# Designing a minibinder against 5-formyltetrahydrofolate cyclo-ligase

The surface this binder covers lies near the N-terminus of 5-formyltetrahydrofolate cyclo-ligase from an unclassified Paludibacter. It combines helical and loop residues with a nearby strand region, and mixes charged and hydrophobic side chains. The binder is a helical protein of 79 residues. All structures and binding outcomes here are computed, and none has been measured.

Target sequence: MREEIKRLKFLLSSAEKNAQAEAVFRKIEEFPEFRNAKTVLLYWSMPDELPTHDFIKKWSPEKTILLPVVKGDHMTVRVFTSEEDLQKGKWSTLEPTSLHGPQIADLVIVPGVAFDYNKQRLGRGGGYYDRYLKHKHIPKWGIGFNFQLYESIPSASFDIHMDKIITPDRTLE

Starting binder: NIYVEYIEENYDRLSANLSPIFKQALIKMRDALRDGDEAEGEYVVDILAEERRAGRTSPEEDEIYDLLKRAYRESFIDQ

Modelled complex:
């Protein structure tokens, strides 16, 4: 599963990655939960993730966008102000340097390695989102490419369930 | 960037006997170099390094890996 997904991600052209991201975010923009959210936790996409950079830049003037910051074995959040304010973090991901802003989101949009029809999420194995979202009652939306959605994936009772999963072709509520 | 021109001018010859992953790697590295996208370049090098470590490469693909690794380092690291 992880190796197959890694291969499929690499074989996507830049144009196909952007087309799938556009389709996903067009759906997200129509949901009331997104339209009404003032503060959204997103992620600054790595090359192997559904692209988020344009979406973040589009909405950051109108909403507070939070991005993850990894500290040790857990994550915190900081406000995205501009692409120029990002710097490399511990895992070569770009992280905001801002010190001010809310620490609580109205909506969380997360990446994953895989998702399933029961709204389970398989992460990269570090457990950062699972720990961060544990005991938080915030809407949690998983997003990814079409091939990241499976009928079923392995899960444990402590894994975080998503409230929605959104791919270009599917929306699971 | 001389690697962008080299890859564009020689793509058919370079890619003739490559797996789909290595064909895509040529394209992705050309784009990364053209666009100044260091993260994309690093991603290409990392994926190909995994293929090589797993023993899934031909001698020709090993040469393409060395070419793209050199292009990445000279364009983004050694400047």
């Amino acid at each position: 599963m992880r190796e197959e997904i890694k291969r499929l991600k690499f074989l996507l052209s830049s144009a196909e990655k952007n087309a799938q991201a556009e389709a996903v975010f067009r759906k997200i923009e129509e949901f009331p939960e997104f339209r009404n959210a003032k503060t959204v936790l997103l992620y600054w996409s790595m090359p192997d993730e559904l692209p988020t950079h344009d979406f973040i830049k589009k909405w950051s003037p109108e909403k507070t966008i939070l991005l993850p910051v990894v500290k040790g074995d857990h994550m915190t959040v900081r406000v995205f102000t501009s692409e120029e304010d990002l710097q490399k973090g511990k895992w070569s991901t770009l992280e905001p340097t801002s010190l001010h802003g809310p620490q609580i989101a109205d909506l969380v949009i997360v990446p994953g390695v895989a998702f399933d029809y029961n709204k389970q999420r398989l992460g990269r194995g570090g457990g950062y989102y699972d720990r961060y979202l544990k005991h938080k009652h915030i809407p949690k939306w998983g997003i990814g490419f079409n091939f990241q959605l499976y009928e079923s994936i392995p899960s444990a009772s402590f894994d975080i369930h998503m409230d929605k999963i959104i791919t270009p072709d599917r929306t699971l509520e | 960037n001389i690697y962008v021109e080299y890859i564009e001018e020689n793509y058919d010859r370079l890619s003739a006997n490559l797996s789909p992953i290595f064909k895509q790697a040529l394209i992705k590295m050309r784009d990364a170099l053209r666009d100044g996208d260091e993260a994309e370049g690093e991603y290409v090098v990392d994926i190909l390094a995994e293929e090589r470590r797993a023993g899934r490469t031909s001698p020709e693909e090993d040469e393409i890996y060395d070419l793209l690794k050199r292009a990445y380092r000279e364009s983004f690291i050694d400047q």

Each round makes substitutions in the parent, the best design so far, and is judged against it.

## Round 1: E42R

What does reversing a charge with E42R, in the binder's helix 3, do?

Computed binding stays about level. E42 makes no lasting target contact in this model, and R42 sits near the target's like-charged K88 at little apparent cost. The starting design remains the parent.

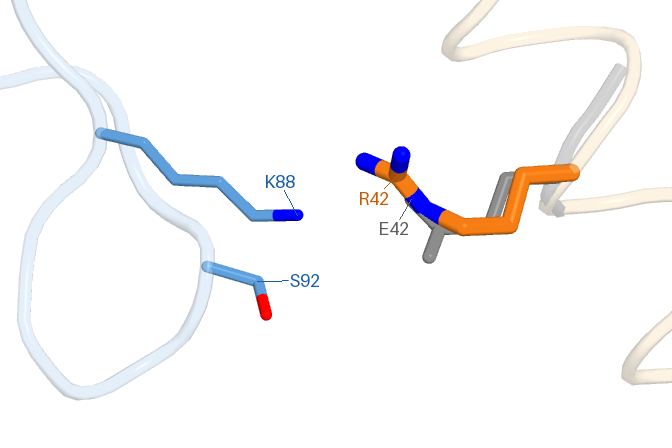
E42R near target K88 and S92, with the old side chain gray, the new one orange and target residues blue. These views use one predicted model apiece and draw its polar contacts as dashes; the text goes by what most predictions agree on, which may be fewer bonds.

## Round 2: P20K/E40R

How does the binder respond to P20K/E40R, in helices 2 and 3?

The predicted loss is large, and the pair is dropped. In the parent, P20 grazes target L11 and E40 forms a salt bridge with target K17. The variant cannot be placed reliably. Extra positive charge facing a lysine-rich surface is a plausible cause, though neither substitution is tested alone.

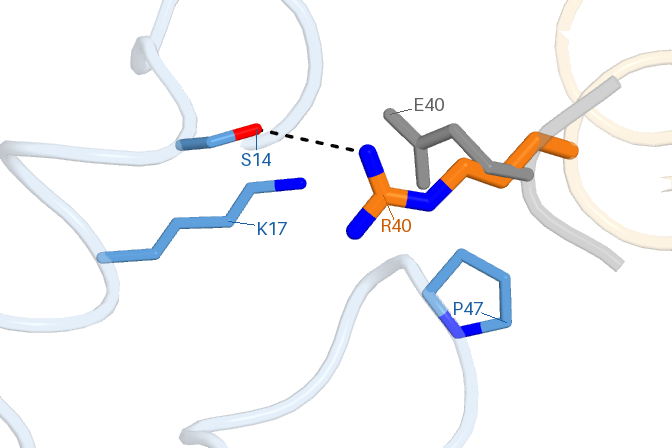
E40R with target S14, K17 and P47.

## Round 3: I47F

What follows from placing an aromatic ring in helix 3 with I47F?

The modelled interaction gets stronger. I47 lies against target K6 and F10, while F47 keeps both and also reaches R7. The broad, nonpolar ring probably covers F10 and the neighboring aliphatic stems better, outweighing a lost salt bridge between binder E50 and K6. This variant becomes the parent.

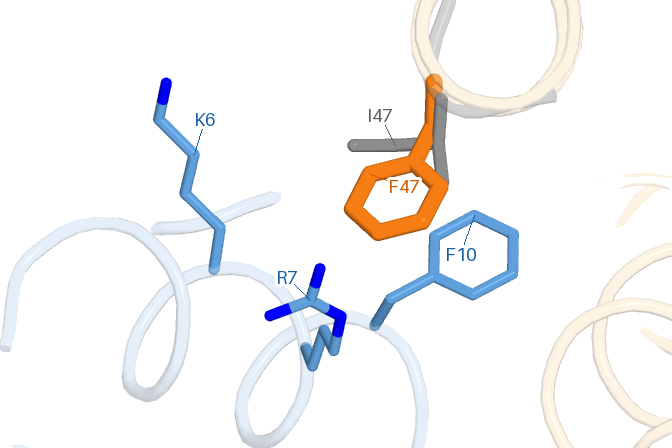
I47F with target K6, R7 and F10.

## Round 4: A25F

What about an aromatic ring in helix 2, through A25F?

Computed binding goes down sharply, so A25 stays. Its methyl group rests directly against target F10, and the variant has no dependable binding pose. The likely explanation is that a second ring cannot fit where alanine allows such a close approach.

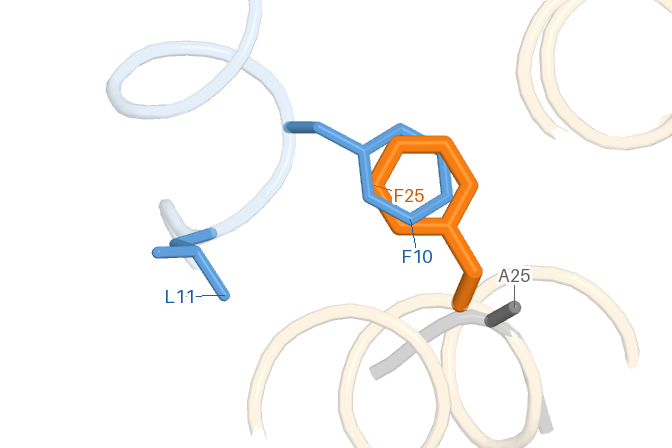
A25F, overlaid on the parent's pose, with target F10 and L11.

## Round 5: Q24H

How does Q24H, in helix 2, compare with the parent?

It is expected to reduce affinity and is not kept. Q24 lies along target F10 and L11 and hydrogen-bonds to the L11 backbone. H24 retains only the packing against L11, perhaps because its shorter, stiffer side chain cannot follow the same path.

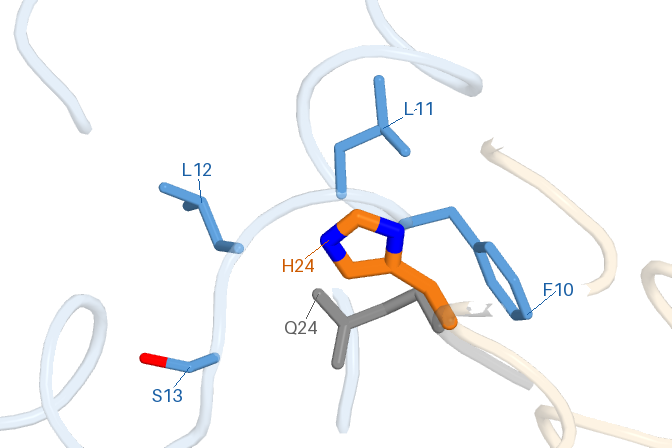
Q24H with target F10, L11, L12 and S13.

## Round 6: E42R

What does E42R do now that the parent carries F47?

Again, predicted affinity hardly moves, and the parent stands. This time binder E42 does form a salt bridge with target K88, which R42 replaces with a pairing of like charges. That bridge therefore seems to contribute little.

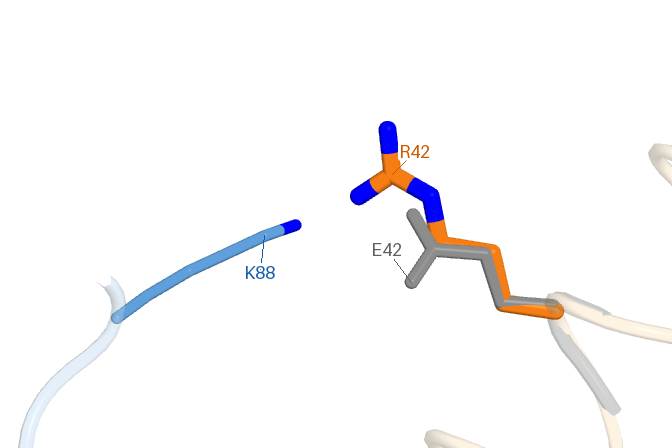
E42R with target K88.

## Round 7: I21L/F47Y/R56H

What comes of I21L/F47Y/R56H, spread over helix 2, helix 3 and a loop?

The predicted effect is negative, and the set is discarded. L21 meets target R7, F10 and L11 just as I21 does. Y47 keeps K6 and F10 but loses R7, and binder Q24 slips off F10. H56 removes a positive charge near R7. Poorer packing may outweigh that relief, but the individual effects cannot be separated.

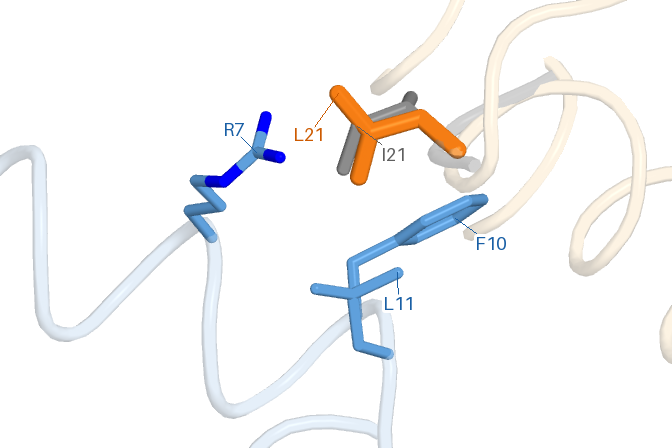
I21L with target R7, F10 and L11.

## Round 8: I21V/K28Q/E42A

How do the shorter side chains of I21V/K28Q/E42A fare?

They bring a large predicted loss, leaving the parent in place. In helix 2, V21 no longer reaches target L11. K28 rests on F10 and hydrogen-bonds to the backbone of F10 and L12, whereas Q28 only brushes them. Binder Q24 loses its backbone hydrogen bond too, and A42 gives up the K88 bridge. Given round 6, the helix 2 changes are the likelier cause.

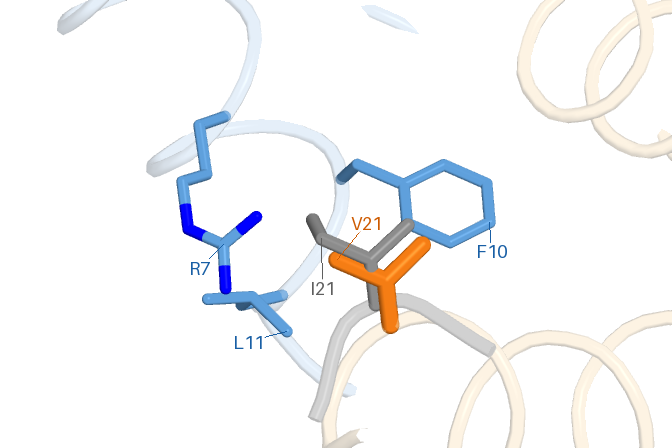
I21V with target R7, F10 and L11.

## Round 9: E42S/V44L

What happens when helix 3 receives E42S/V44L?

The modelled interaction gets much weaker, and neither substitution is retained. S42 loses the bridge to target K88, while L44 touches F10 as V44 does. These contacts do not explain so large a drop. Since the bridge appears dispensable, leucine may fit poorly beside F10, although V44L is not tested alone.

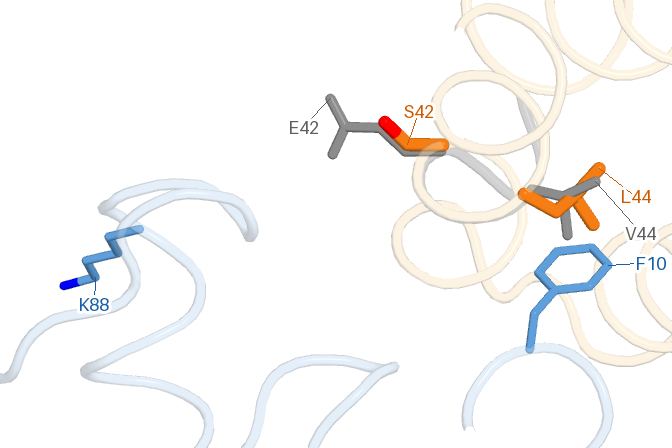
V44L and E42S with target F10 and K88.

## Round 10: A25V/K28M

What is the effect of making helix 2 more hydrophobic with A25V/K28M?

Computed binding falls steeply, and the parent is unchanged. Both original residues touch target F10, but the variant yields no trustworthy pose. Valine may crowd the ring, and methionine lacks the amino group with which K28 bonds to the target backbone. Either could be responsible.

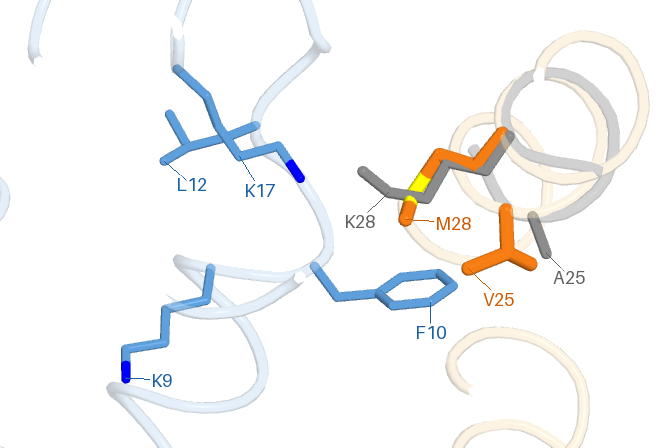
K28M and A25V, overlaid on the parent's pose, with target K9, F10, L12 and K17.

## Round 11: I21Y/V44I/F47V

Where does reshaping the nonpolar face with I21Y/V44I/F47V lead?

It is expected to reduce affinity greatly and goes no further. Y21 and I44 keep their predecessors' target partners. V47 touches only F10, giving up K6 and R7, and binder Q24 also loses F10. Shrinking position 47 probably contributes, in line with round 3, though added bulk at 21 and 44 may matter too.

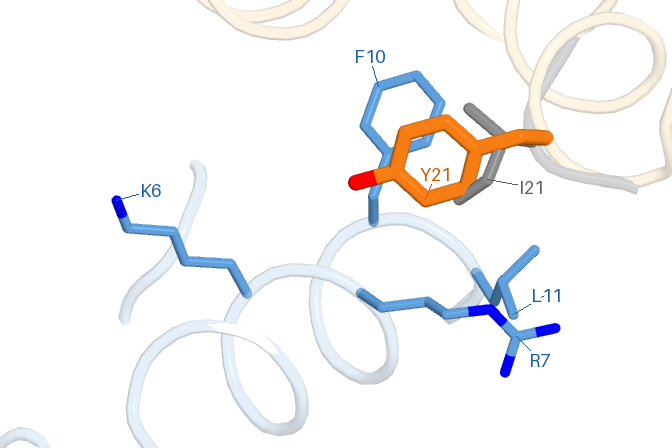
I21Y with target K6, R7, F10 and L11.

## Round 12: R13E/A49S

What do R13E in helix 1 and A49S in helix 3 do together?

They give a predicted gain, and both pass into the new parent. Neither position touches the target consistently, before or after, so contacts offer no explanation. A more negative binder might suit this positively charged site at long range.

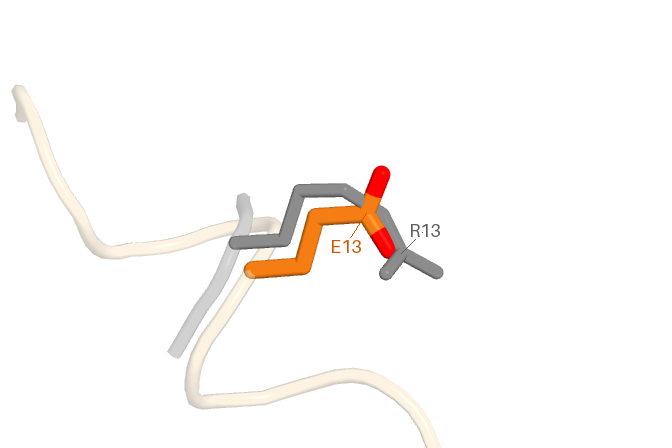
R13E, with no target residue close enough to be drawn.

## Round 13: I2E/A16E/P20E

How does the design respond to the added glutamates of I2E/A16E/P20E?

Computed binding goes up, making this variant the parent. Positions 2 and 16, in helix 1, remain clear of the target, and E20 skims target L11 as P20 does. Binder R56 no longer sits near the like-charged target R7. That shift and the extra negative charge may both help, but no single substitution can be credited.

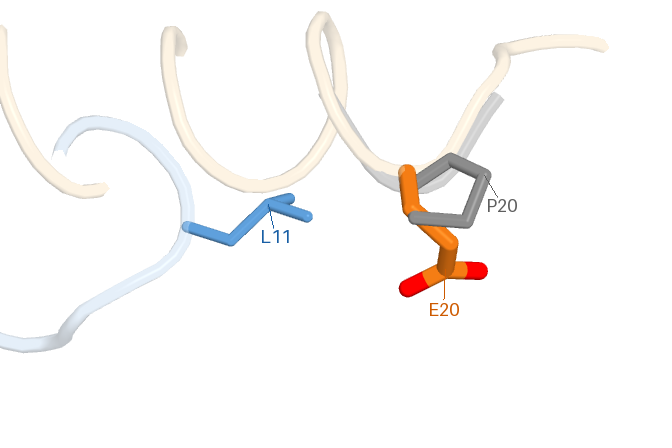
P20E with target L11.

## Round 14: Y43W/F47K

What results from changing the aromatic residues of helix 3 with Y43W/F47K?

The predicted effect is strongly negative, so both are rejected. Y43 lies against target F10, P47 and D48 and hydrogen-bonds to the F10 backbone. W43 keeps the packing and adds K9, but loses that bond. K47 holds F10 but not K6, and binder I21 leaves L11. The missing hydroxyl and a positive charge in place of the phenyl ring are both plausible costs.

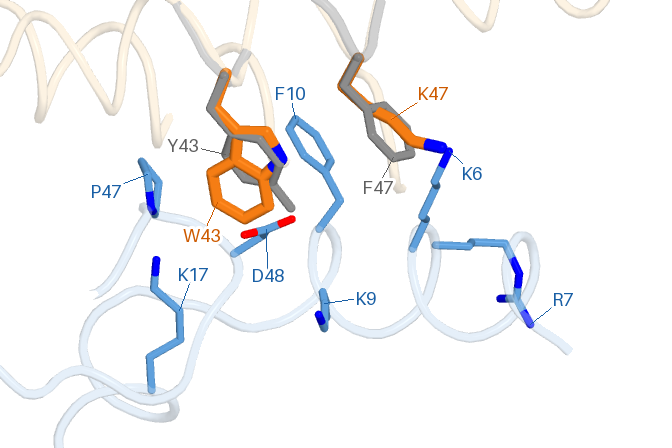
Y43W and F47K with target K6, R7, K9, F10, K17, P47 and D48.

## Round 15: D62E/L67F/K69R

What does D62E/L67F/K69R, in helix 4, change?

The modelled interaction is essentially the same, and the parent is retained. None of these positions engages the target steadily in either design, and the substitutions preserve charge, which may explain the indifference.

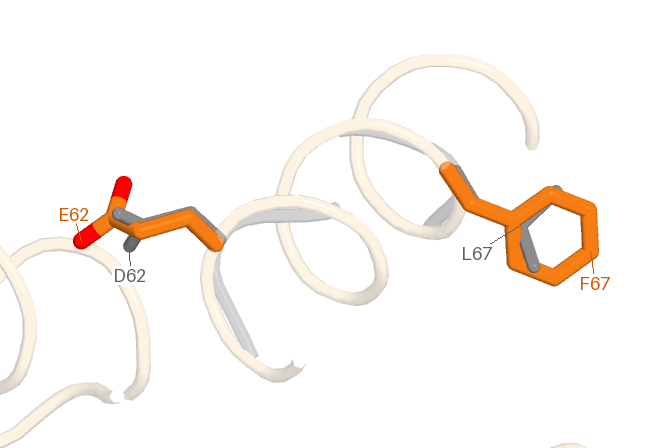
D62E and L67F, with no target residue close enough to be drawn.

## Round 16: Q24R

How does a longer side chain in helix 2, Q24R, perform?

There is no clear predicted gain or loss, so Q24 stays. In this parent it touches target F10 and L11 without its earlier hydrogen bond. R24 keeps both contacts, reaches S13 and bonds to the L11 backbone. Its positive charge may offset these additions.

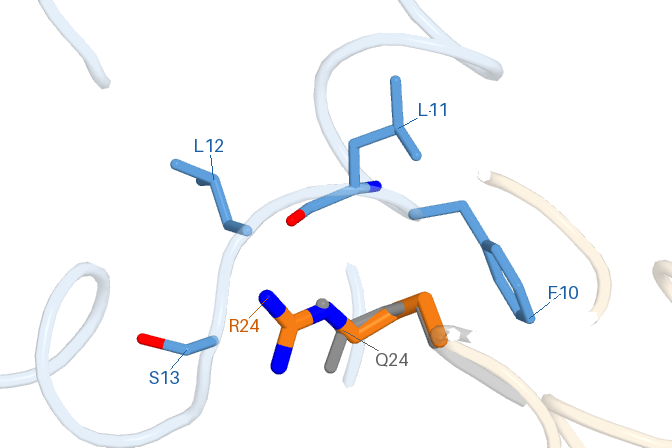
Q24R with target F10, L11, L12 and S13.

## The final design

The best design comes from round 13 and carries I2E/R13E/A16E/P20E/I47F/A49S. Its interface is confidently modelled, and its predicted binding is far stronger than that of the starting binder.

Final binder: NEYVEYIEENYDELSENLSEIFKQALIKMRDALRDGDEAEGEYVVDFLSEERRAGRTSPEEDEIYDLLKRAYRESFIDQ

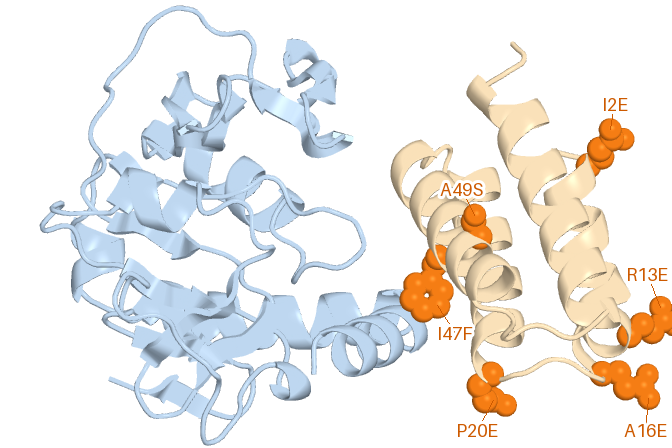
The final complex, with the target pale blue, the binder pale orange and side chains that differ from the start as orange spheres.

## What this target wants from a binder

The predictions favor a close fit around target F10, supplied by binder positions 21, 24, 25, 28, 43, 44 and 47. Phenylalanine at 47, covering F10 and K6, is the only substitution to give a predicted gain alone. Position 25 favors tiny alanine, and 24 a long, flexible polar residue such as glutamine or arginine.

The models also support keeping lysine at 28 and tyrosine at 43 for their hydrogen bonds to the target backbone, nonpolar isoleucine at 21, compact valine at 44, and glutamate at 40 opposite target K17. These preferences are less certain because they rest on combined substitutions. Position 42 tolerates charge reversal, while added negative charge outside the central contacts accompanies predicted gains.

The predictions argue against bulk at 25 and histidine at 24. More tentatively, they disfavor larger residues at 44, small or charged ones at 47, loss of the backbone hydrogen bonds from 28 and 43, and positive charge at 20 and 40 together.